The target is enamine/imine deaminase from Vibrio.

Target sequence: MKLTSSKRAPKAVGPYSHAAILSKTLCVSGQLPLDPKTMHMVSEDAAEQAKQCLKNGLAIVEDAGGTKARIARVGVYVTDMTDFDRINGVYEAFFGSHKPARLCVAVAALPLAAKVEMEFIADLS

Starting nanobody, numbered sequentially: QVQLVESGGGLVQAGGSLRLSCAASGFTSRILAMHWYRQAPGKEREWVAAILVGFDITHYADSVKGRFTISRDNAKNTVYLQMNSLKPEDTAVYYCNVLSTDSRGRLRFYWGQGTQVTVSA

The predicted pose of the binder on its target:
């Protein structure tokens, strides 16, 4: 098993890695909607937050040798399901014809009072 | 007890300058980044500038590049925003923001109360 990181995603702060590679499977830690350069919350808007979570996750996938089309599963965590349609619009535009397996659930809270967090599994084979 | 205190706001004519300060105290954990945000009436609060602690790498929103400069005094845990060539659209409440960990090691944003900047035509 190999632990890996990306300079194109927000710095990991805490007892975790950006991702782990198990054989040819990449497991990406939950991505908050932080700008990777400034470490600021990109917006209070849930759809803009979703866009940044997707960008951050894709950066980690690409730096590990994957592609968007090889993302196998996405976990989508929200704090308010009334944001879902707008988040889903961003998500659909991001993936286009590619349709990973997906979880979408509401949780009581996310770190930094984020409205959206996303985790990823990618196939590196 | 964590405190962020902004100062230096006020009324200024277009083309003028102001220097904002934010004194940070009570942090027991490492500060990771310091930011300035602003909120104009009826608008979302928007990010303006960042300084990443360590190498003091700075970043700016496109709307303020070349006019605003963020800096800090590490010895005093104070962050500054030098605002030059001010425009009426820079009118807003300016907030200091710090990214750090809390006592349990969790990431947290800390916010000041804000300082008003008003730029008259």
């Amino acid at each position: 098993m190999k632990l890996t990181s990306s300079k194109r995603a927000p710095k990991a702060v805490g007892p975790y890695s950006h991702a782990a590679i198990l054989s040819k499977t990449l497991c990406v830690s939950g991505q908050l909607p932080l700008d990777p350069k400034t470490m600021h919350m990109v917006s209070e808007d849930a759809a803009e937050q979703a866009k940044q979570c997707l960008k951050n996750g894709l950066a980690i996938v690409e730096d590990a040798g994957g592609t968007k089309a090889r993302i196998a599963r996405v976990g989508v965590y929200v704090t308010d399901m009334t944001d879902f349609d707008r988040i889903n619009g961003v998500y659909e535009a991001f993936f286009g014809s590619h349709k990973p397996a997906r979880l979408c659930v509401a949780v009581a809270a996310l770190p930094l009072a984020a409205k959206v967090e996303m985790e990823f599994i990618a196939d590196l084979s | 007890q964590v405190q962020l205190v902004e100062s230096g706001g006020g009324l200024v004519q277009a083309g003028g300058s102001l220097r904002l300060s934010c004194a940070a105290s009570g942090f027991t954990s490492r500060i990771l980044a310091m930011h300035w945000y602003r909120q104009a009436p009826g608008k979302e609060r928007e990010w303006v500038a960042a300084i990443l602690v360590g190498f003091d790498i700075t970043h700016y929103a496109d709307s303020v590049k070349g006019r605003f400069t963020i800096s800090r005094d590490n010895a005093k845990n104070t962050v500054y925003l030098q605002m030059n060539s001010l425009k009426p659209e820079d009118t807003a409440v300016y907030y200091c923001n710090v990214l750090s960990t809390d006592s349990r090691g969790r990431l947290r944003f800390y916010w000041g109360q804000g300082t008003q900047v008003t730029v008259s035509a």

All structures and outcomes are computational predictions; none comes from experimental measurement.

## Step 1: T101W, L107F and F109N

Three substitutions alter the binder's CDR3. T101 grazes target V13, L107 rests against target V13 and L112, and F109 contacts target L34, H40, M41 and L112. The variant ranks far lower than the starting design and has no reliable pose. Losing the aromatic ring at 109 is a plausible cause, although the three effects cannot be separated.

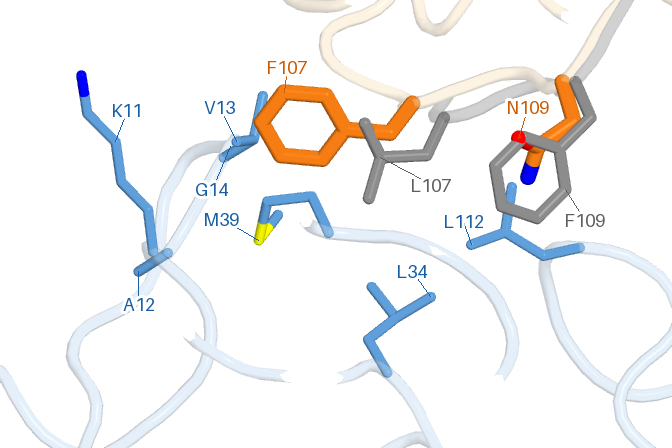
F109N and L107F overlaid on the earlier pose near target V13, L34 and L112, with old side chains gray, new ones orange and target residues blue. Throughout, dashed lines are the polar contacts of just the one model drawn; the text counts only contacts that most of the models share.

## Step 2: L32R

In CDR1, arginine replaces the leucine that lies against target V13. Predicted affinity decreases sharply. No dependable pose emerges, probably because a long, charged side chain is a poor partner for valine.

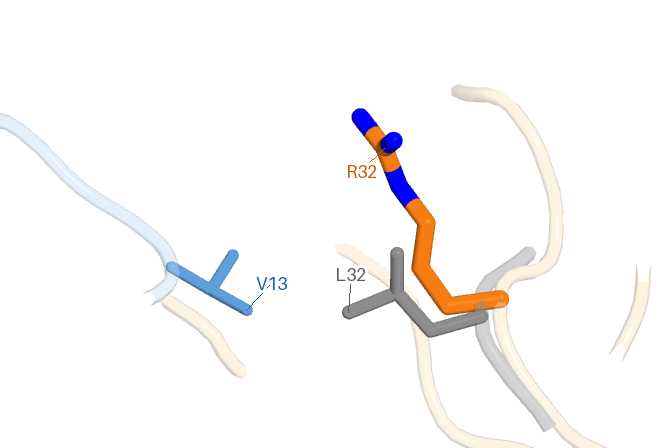
L32R overlaid on the earlier pose beside target V13.

## Step 3: H59D

Binder H59, in CDR2, touches target K37 and T38. Aspartate leaves the ranking essentially unchanged and is not retained. It keeps both contacts and forms a salt bridge with K37, while binder H35 gains a hydrogen bond to the T38 backbone. The cost of desolvating the charges may offset these gains.

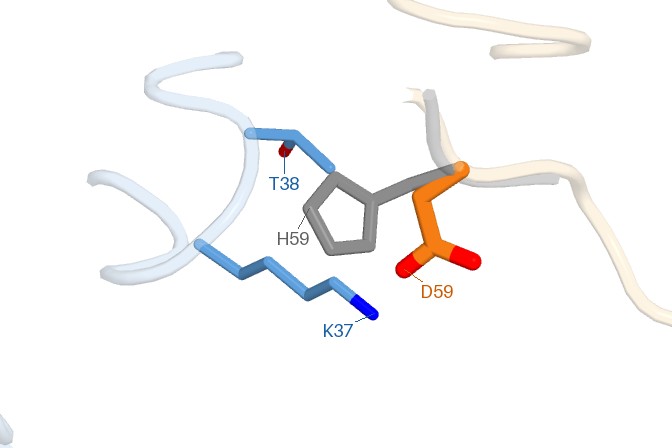
H59D beside target K37 and T38.

## Step 4: A50D

The methyl group of CDR2 residue A50 sits against target T38. Aspartate here is predicted to destabilize the complex severely. The binder cannot be placed reliably, which suggests that this site accommodates a carboxylate poorly.

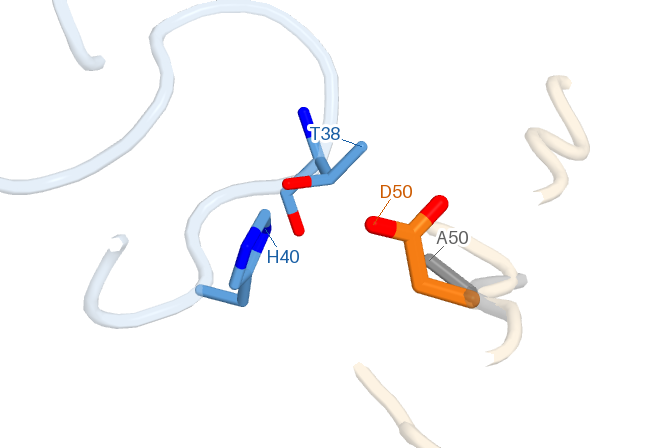
A50D overlaid on the earlier pose near target T38 and H40.

## Step 5: A33P

Proline replaces A33, a CDR1 residue that only brushes target T38. The design ranks far lower, with no convincing pose. Since little direct contact is at stake, proline may act by restricting the backbone and removing its amide hydrogen.

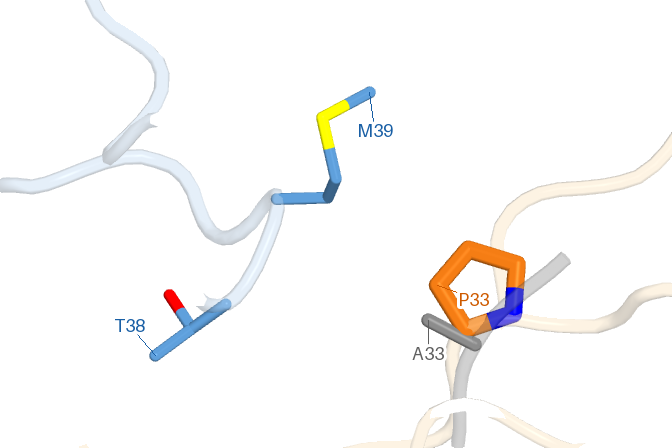
A33P overlaid on the earlier pose near target T38 and M39.

## Step 6: A33L

The same alanine, at the edge of target T38, now becomes leucine. This is predicted to impair binding greatly, and the pose is again uncertain. Together with the proline result, it suggests that position 33 has little room for more than a methyl group.

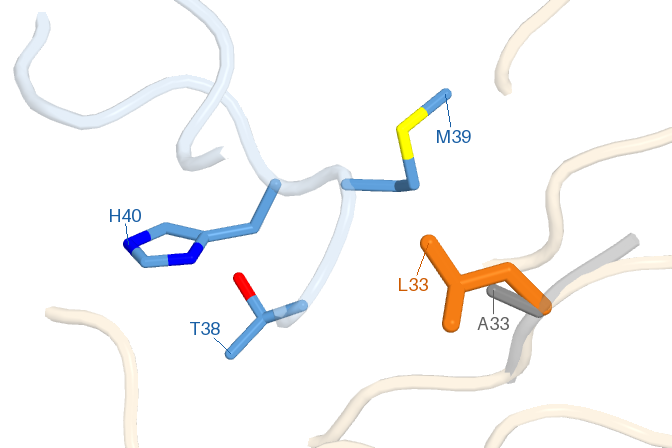
A33L overlaid on the earlier pose near target T38, M39 and H40.

## Step 7: L52N

In CDR2, L52 leans on target T38 and is exchanged for the similarly sized but polar asparagine. Predicted affinity increases, making this the best design so far.

N52 trades that packing for a hydrogen bond to the backbone of target K37. Binder H35 also bonds to the target T38 backbone, while binder F109 loses contact with target L34. Because the H35 bond appears in step 3 without net benefit, the new amide's pairing with the loop backbone is the likelier explanation.

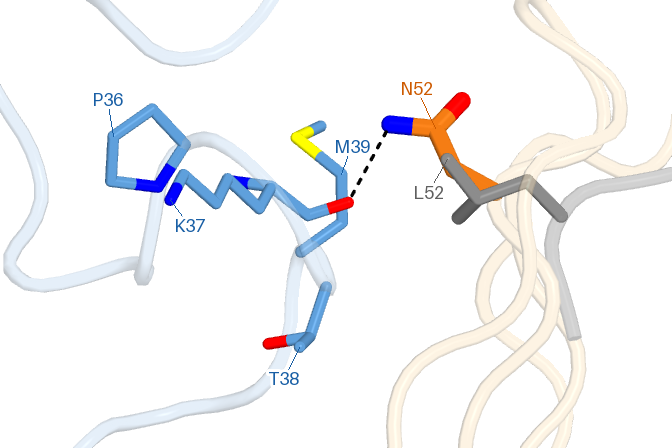
L52N beside target P36, K37, T38 and M39.

## Step 8: L99M

With N52 carried forward, methionine replaces CDR3 residue L99, which contacts target M39 and L112. The variant ranks lower than the best design so far. M99 keeps M39 but exchanges L112 for target L34, and binder F109 regains L34 while losing target H40. Branched leucine may fit this hydrophobic patch more closely than flexible methionine.

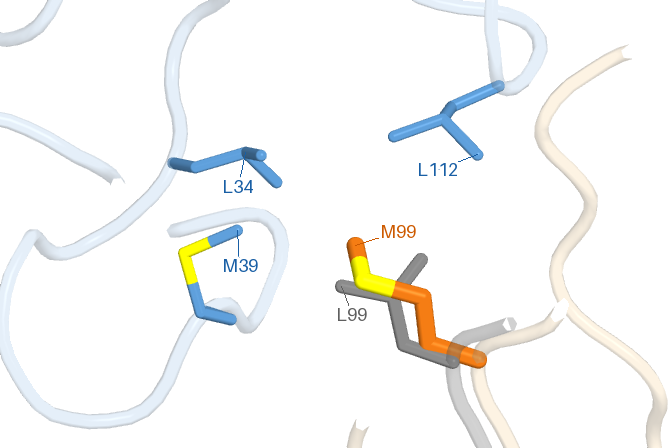
L99M among target L34, M39 and L112.

## Step 9: L32S

Binder L32, the CDR1 partner of target V13, is shortened to serine. Predicted affinity decreases. S32 scarcely reaches the valine, so the loss probably reflects reduced burial of nonpolar surface.

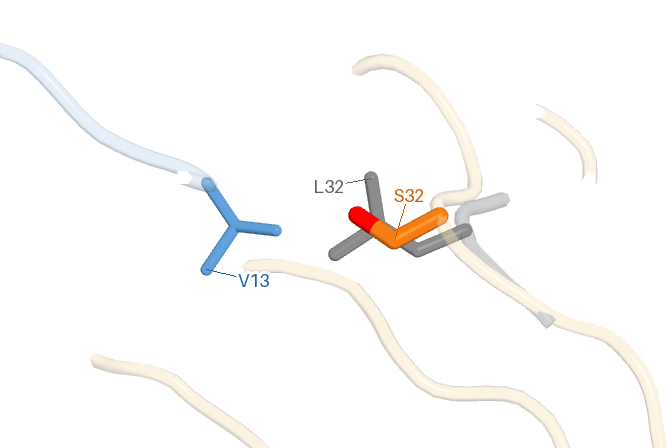
L32S beside target V13.

## Step 10: F109V

In the best design so far, the F109 ring spans target H40, M41 and L112. Substituting valine is predicted to destabilize the complex strongly. Only the L112 contact survives, suggesting that hydrophobicity is insufficient without the reach of the ring.

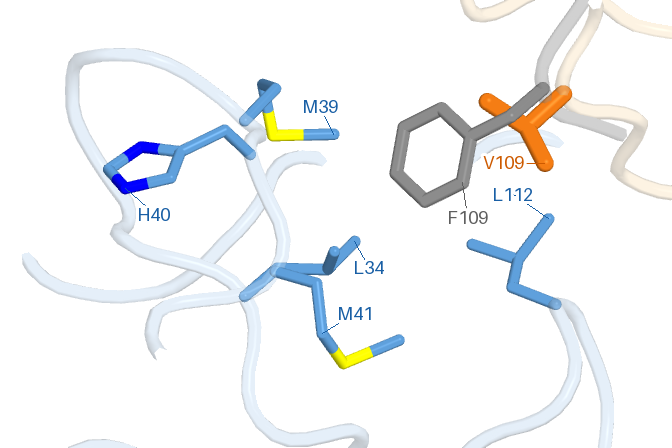
F109V near target H40, M41 and L112.

## Step 11: A50Y, T101A and F109M

This step combines substitutions at binder A50, against target T38; T101, just within reach of target V13; and F109, across target H40, M41 and L112. The combination ranks far lower.

Y50 still touches T38 and A101 settles against V13, but M109 retains only L112. Binder N52 loses its hydrogen bond, and binder E44 approaches the like-charged target E44. The reduced packing at 109 resembles that of valine, although the bulky tyrosine could also disturb CDR2.

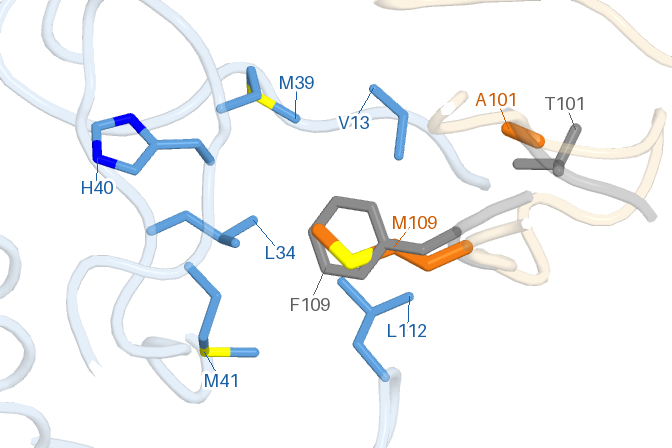
F109M and T101A near target V13, H40, M41 and L112.

## Step 12: H59F, L99R and F109V

Binder H59 adjoins target K37 and T38, L99 meets target M39 and L112, and F109 covers target H40, M41 and L112. Replacing all three is predicted to impair binding severely, and no reliable pose results. F109V is already damaging alone, and arginine in the nonpolar surroundings of position 99 may compound the loss.

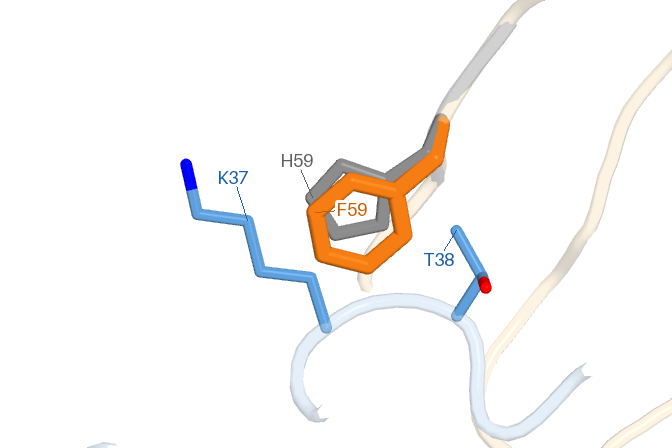
H59F overlaid on the earlier pose beside target K37 and T38.

## Step 13: F109N

Asparagine is now introduced alone at 109, replacing the ring that contacts target H40, M41 and L112. Predicted affinity decreases steeply. N109 makes only a glancing contact with L112, and binder E44 again nears target E44. A small polar amide apparently cannot cover this largely hydrophobic surface.

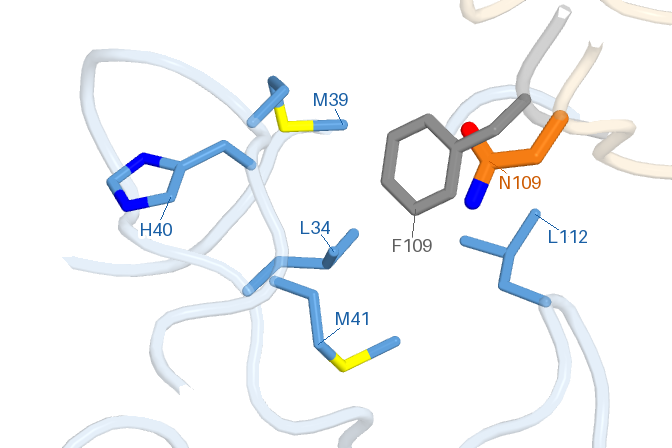
F109N near target H40, M41 and L112.

## Step 14: L32Y, N52Y and F109Q

Each CDR receives one substitution. Beforehand, L32 touches target V13, N52 bonds to the target K37 backbone, and F109 lies on target H40, M41 and L112. The variant ranks far lower and lacks a credible pose. Removing both the asparagine amide and the phenylalanine ring probably contributes, but no single cause is isolated.

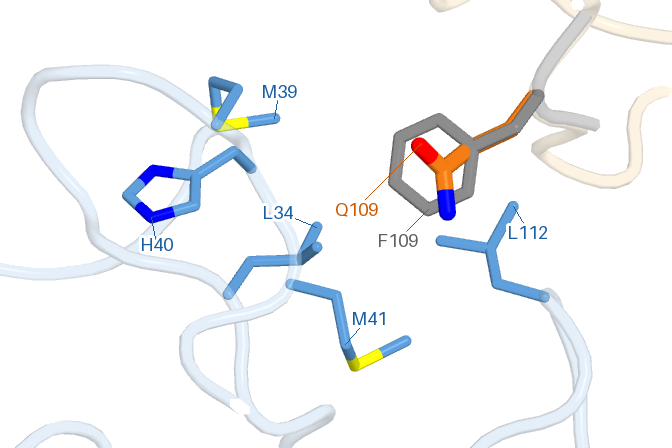
F109Q overlaid on the earlier pose near target H40, M41 and L112.

## Step 15: T101R, L107F and F109L

Within CDR3, T101 skims target V13, L107 bridges target V13 and L112, and F109 meets target H40, M41 and L112. Together, the substitutions are predicted to destabilize the complex greatly, leaving its geometry uncertain. Leucine may be too small at 109, though added bulk at 101 and 107, shared with step 1, could also interfere.

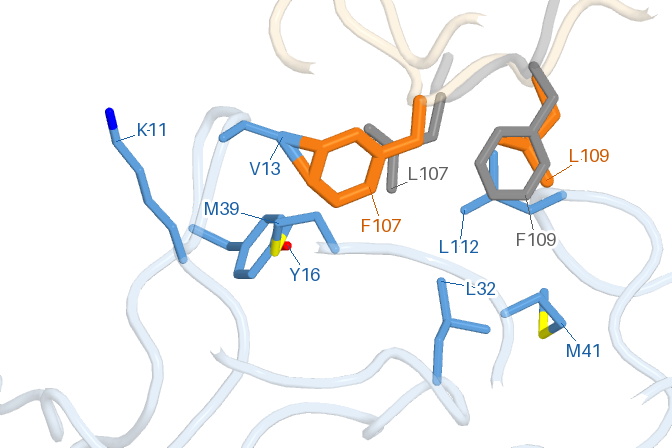
L107F and F109L overlaid on the earlier pose near target V13, M41 and L112.

## Step 16: L99F

An aromatic ring replaces binder L99 against target M39 and L112. The design ranks lower. F99 keeps both contacts and adds target L34, which binder F109 also regains. The contacts therefore do not explain the result; crowding is one possibility.

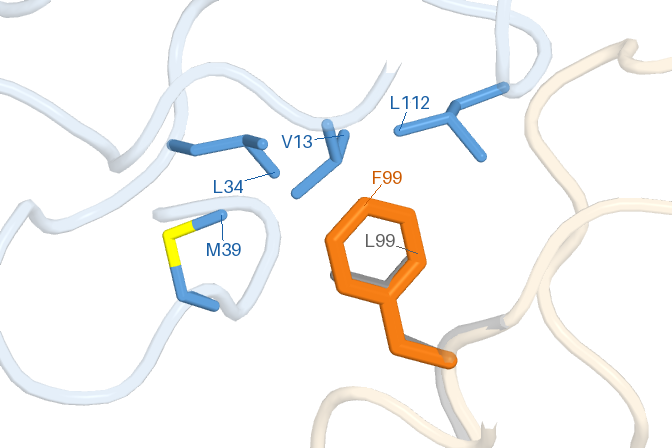
L99F among target V13, L34, M39 and L112.

## Step 17: L32I, F55Y and I57T

Binder L32 rests on target V13, whereas CDR2 residues F55 and I57 make no persistent contact with the target. With all three replaced, predicted affinity increases, and the substitutions are kept.

I32 preserves the V13 contact, Y55 now lies against target K11, and T57 still has no steady partner. Binder F109 loses target H40. Tyrosine packing along the lysine side chain could usefully extend the interface, but the gain can be assigned only to the combination.

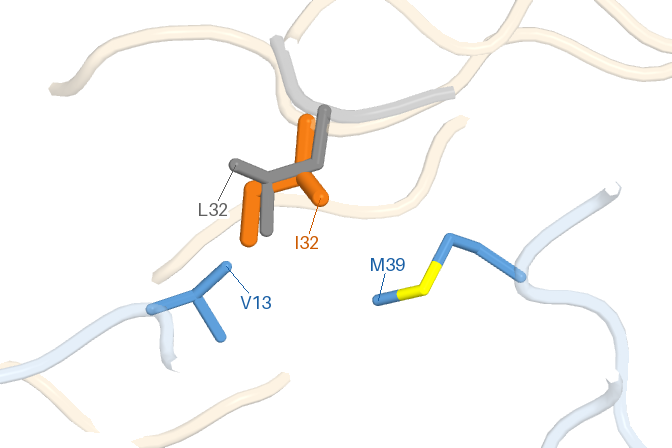
L32I beside target V13 and M39.

## The resulting design and the target's preferences

The best design overall carries L32I, L52N, F55Y and I57T. It ranks far higher than the starting nanobody, and its interface is predicted with confidence.

Final sequence: QVQLVESGGGLVQAGGSLRLSCAASGFTSRIIAMHWYRQAPGKEREWVAAINVGYDTTHYADSVKGRFTISRDNAKNTVYLQMNSLKPEDTAVYYCNVLSTDSRGRLRFYWGQGTQVTVSA

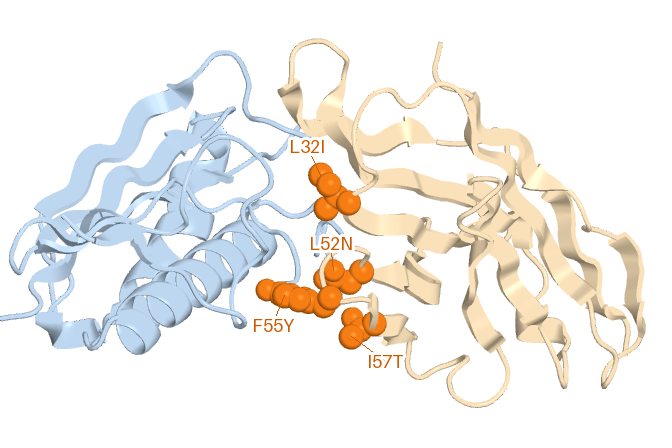
The final complex, with the target pale blue, the binder pale orange and the side chains that differ from the start as orange spheres.

The predictions favor a binder that covers the target's nonpolar loop residues with closely fitting side chains. Phenylalanine is preferred at 109, against target M41 and L112, and every variant lacking it ranks far lower. Leucine at 99 suits target M39 and L112 better than methionine or phenylalanine does. Target V13 is served by leucine or isoleucine at 32 and by leucine at 107, although 107 is never varied alone.

Along target K37 to H40, the predictions favor backbone hydrogen bonding from binder N52, accompanied by that of H35 and by packing from W47, A50 and H59. A salt bridge from position 59 offers no evident advantage. Tyrosine at 55 reaches target K11 as part of a favorable combination.

The predictions argue against arginine or serine at 32, proline or leucine in place of A33, aspartate at 50, and smaller or polar side chains at 109.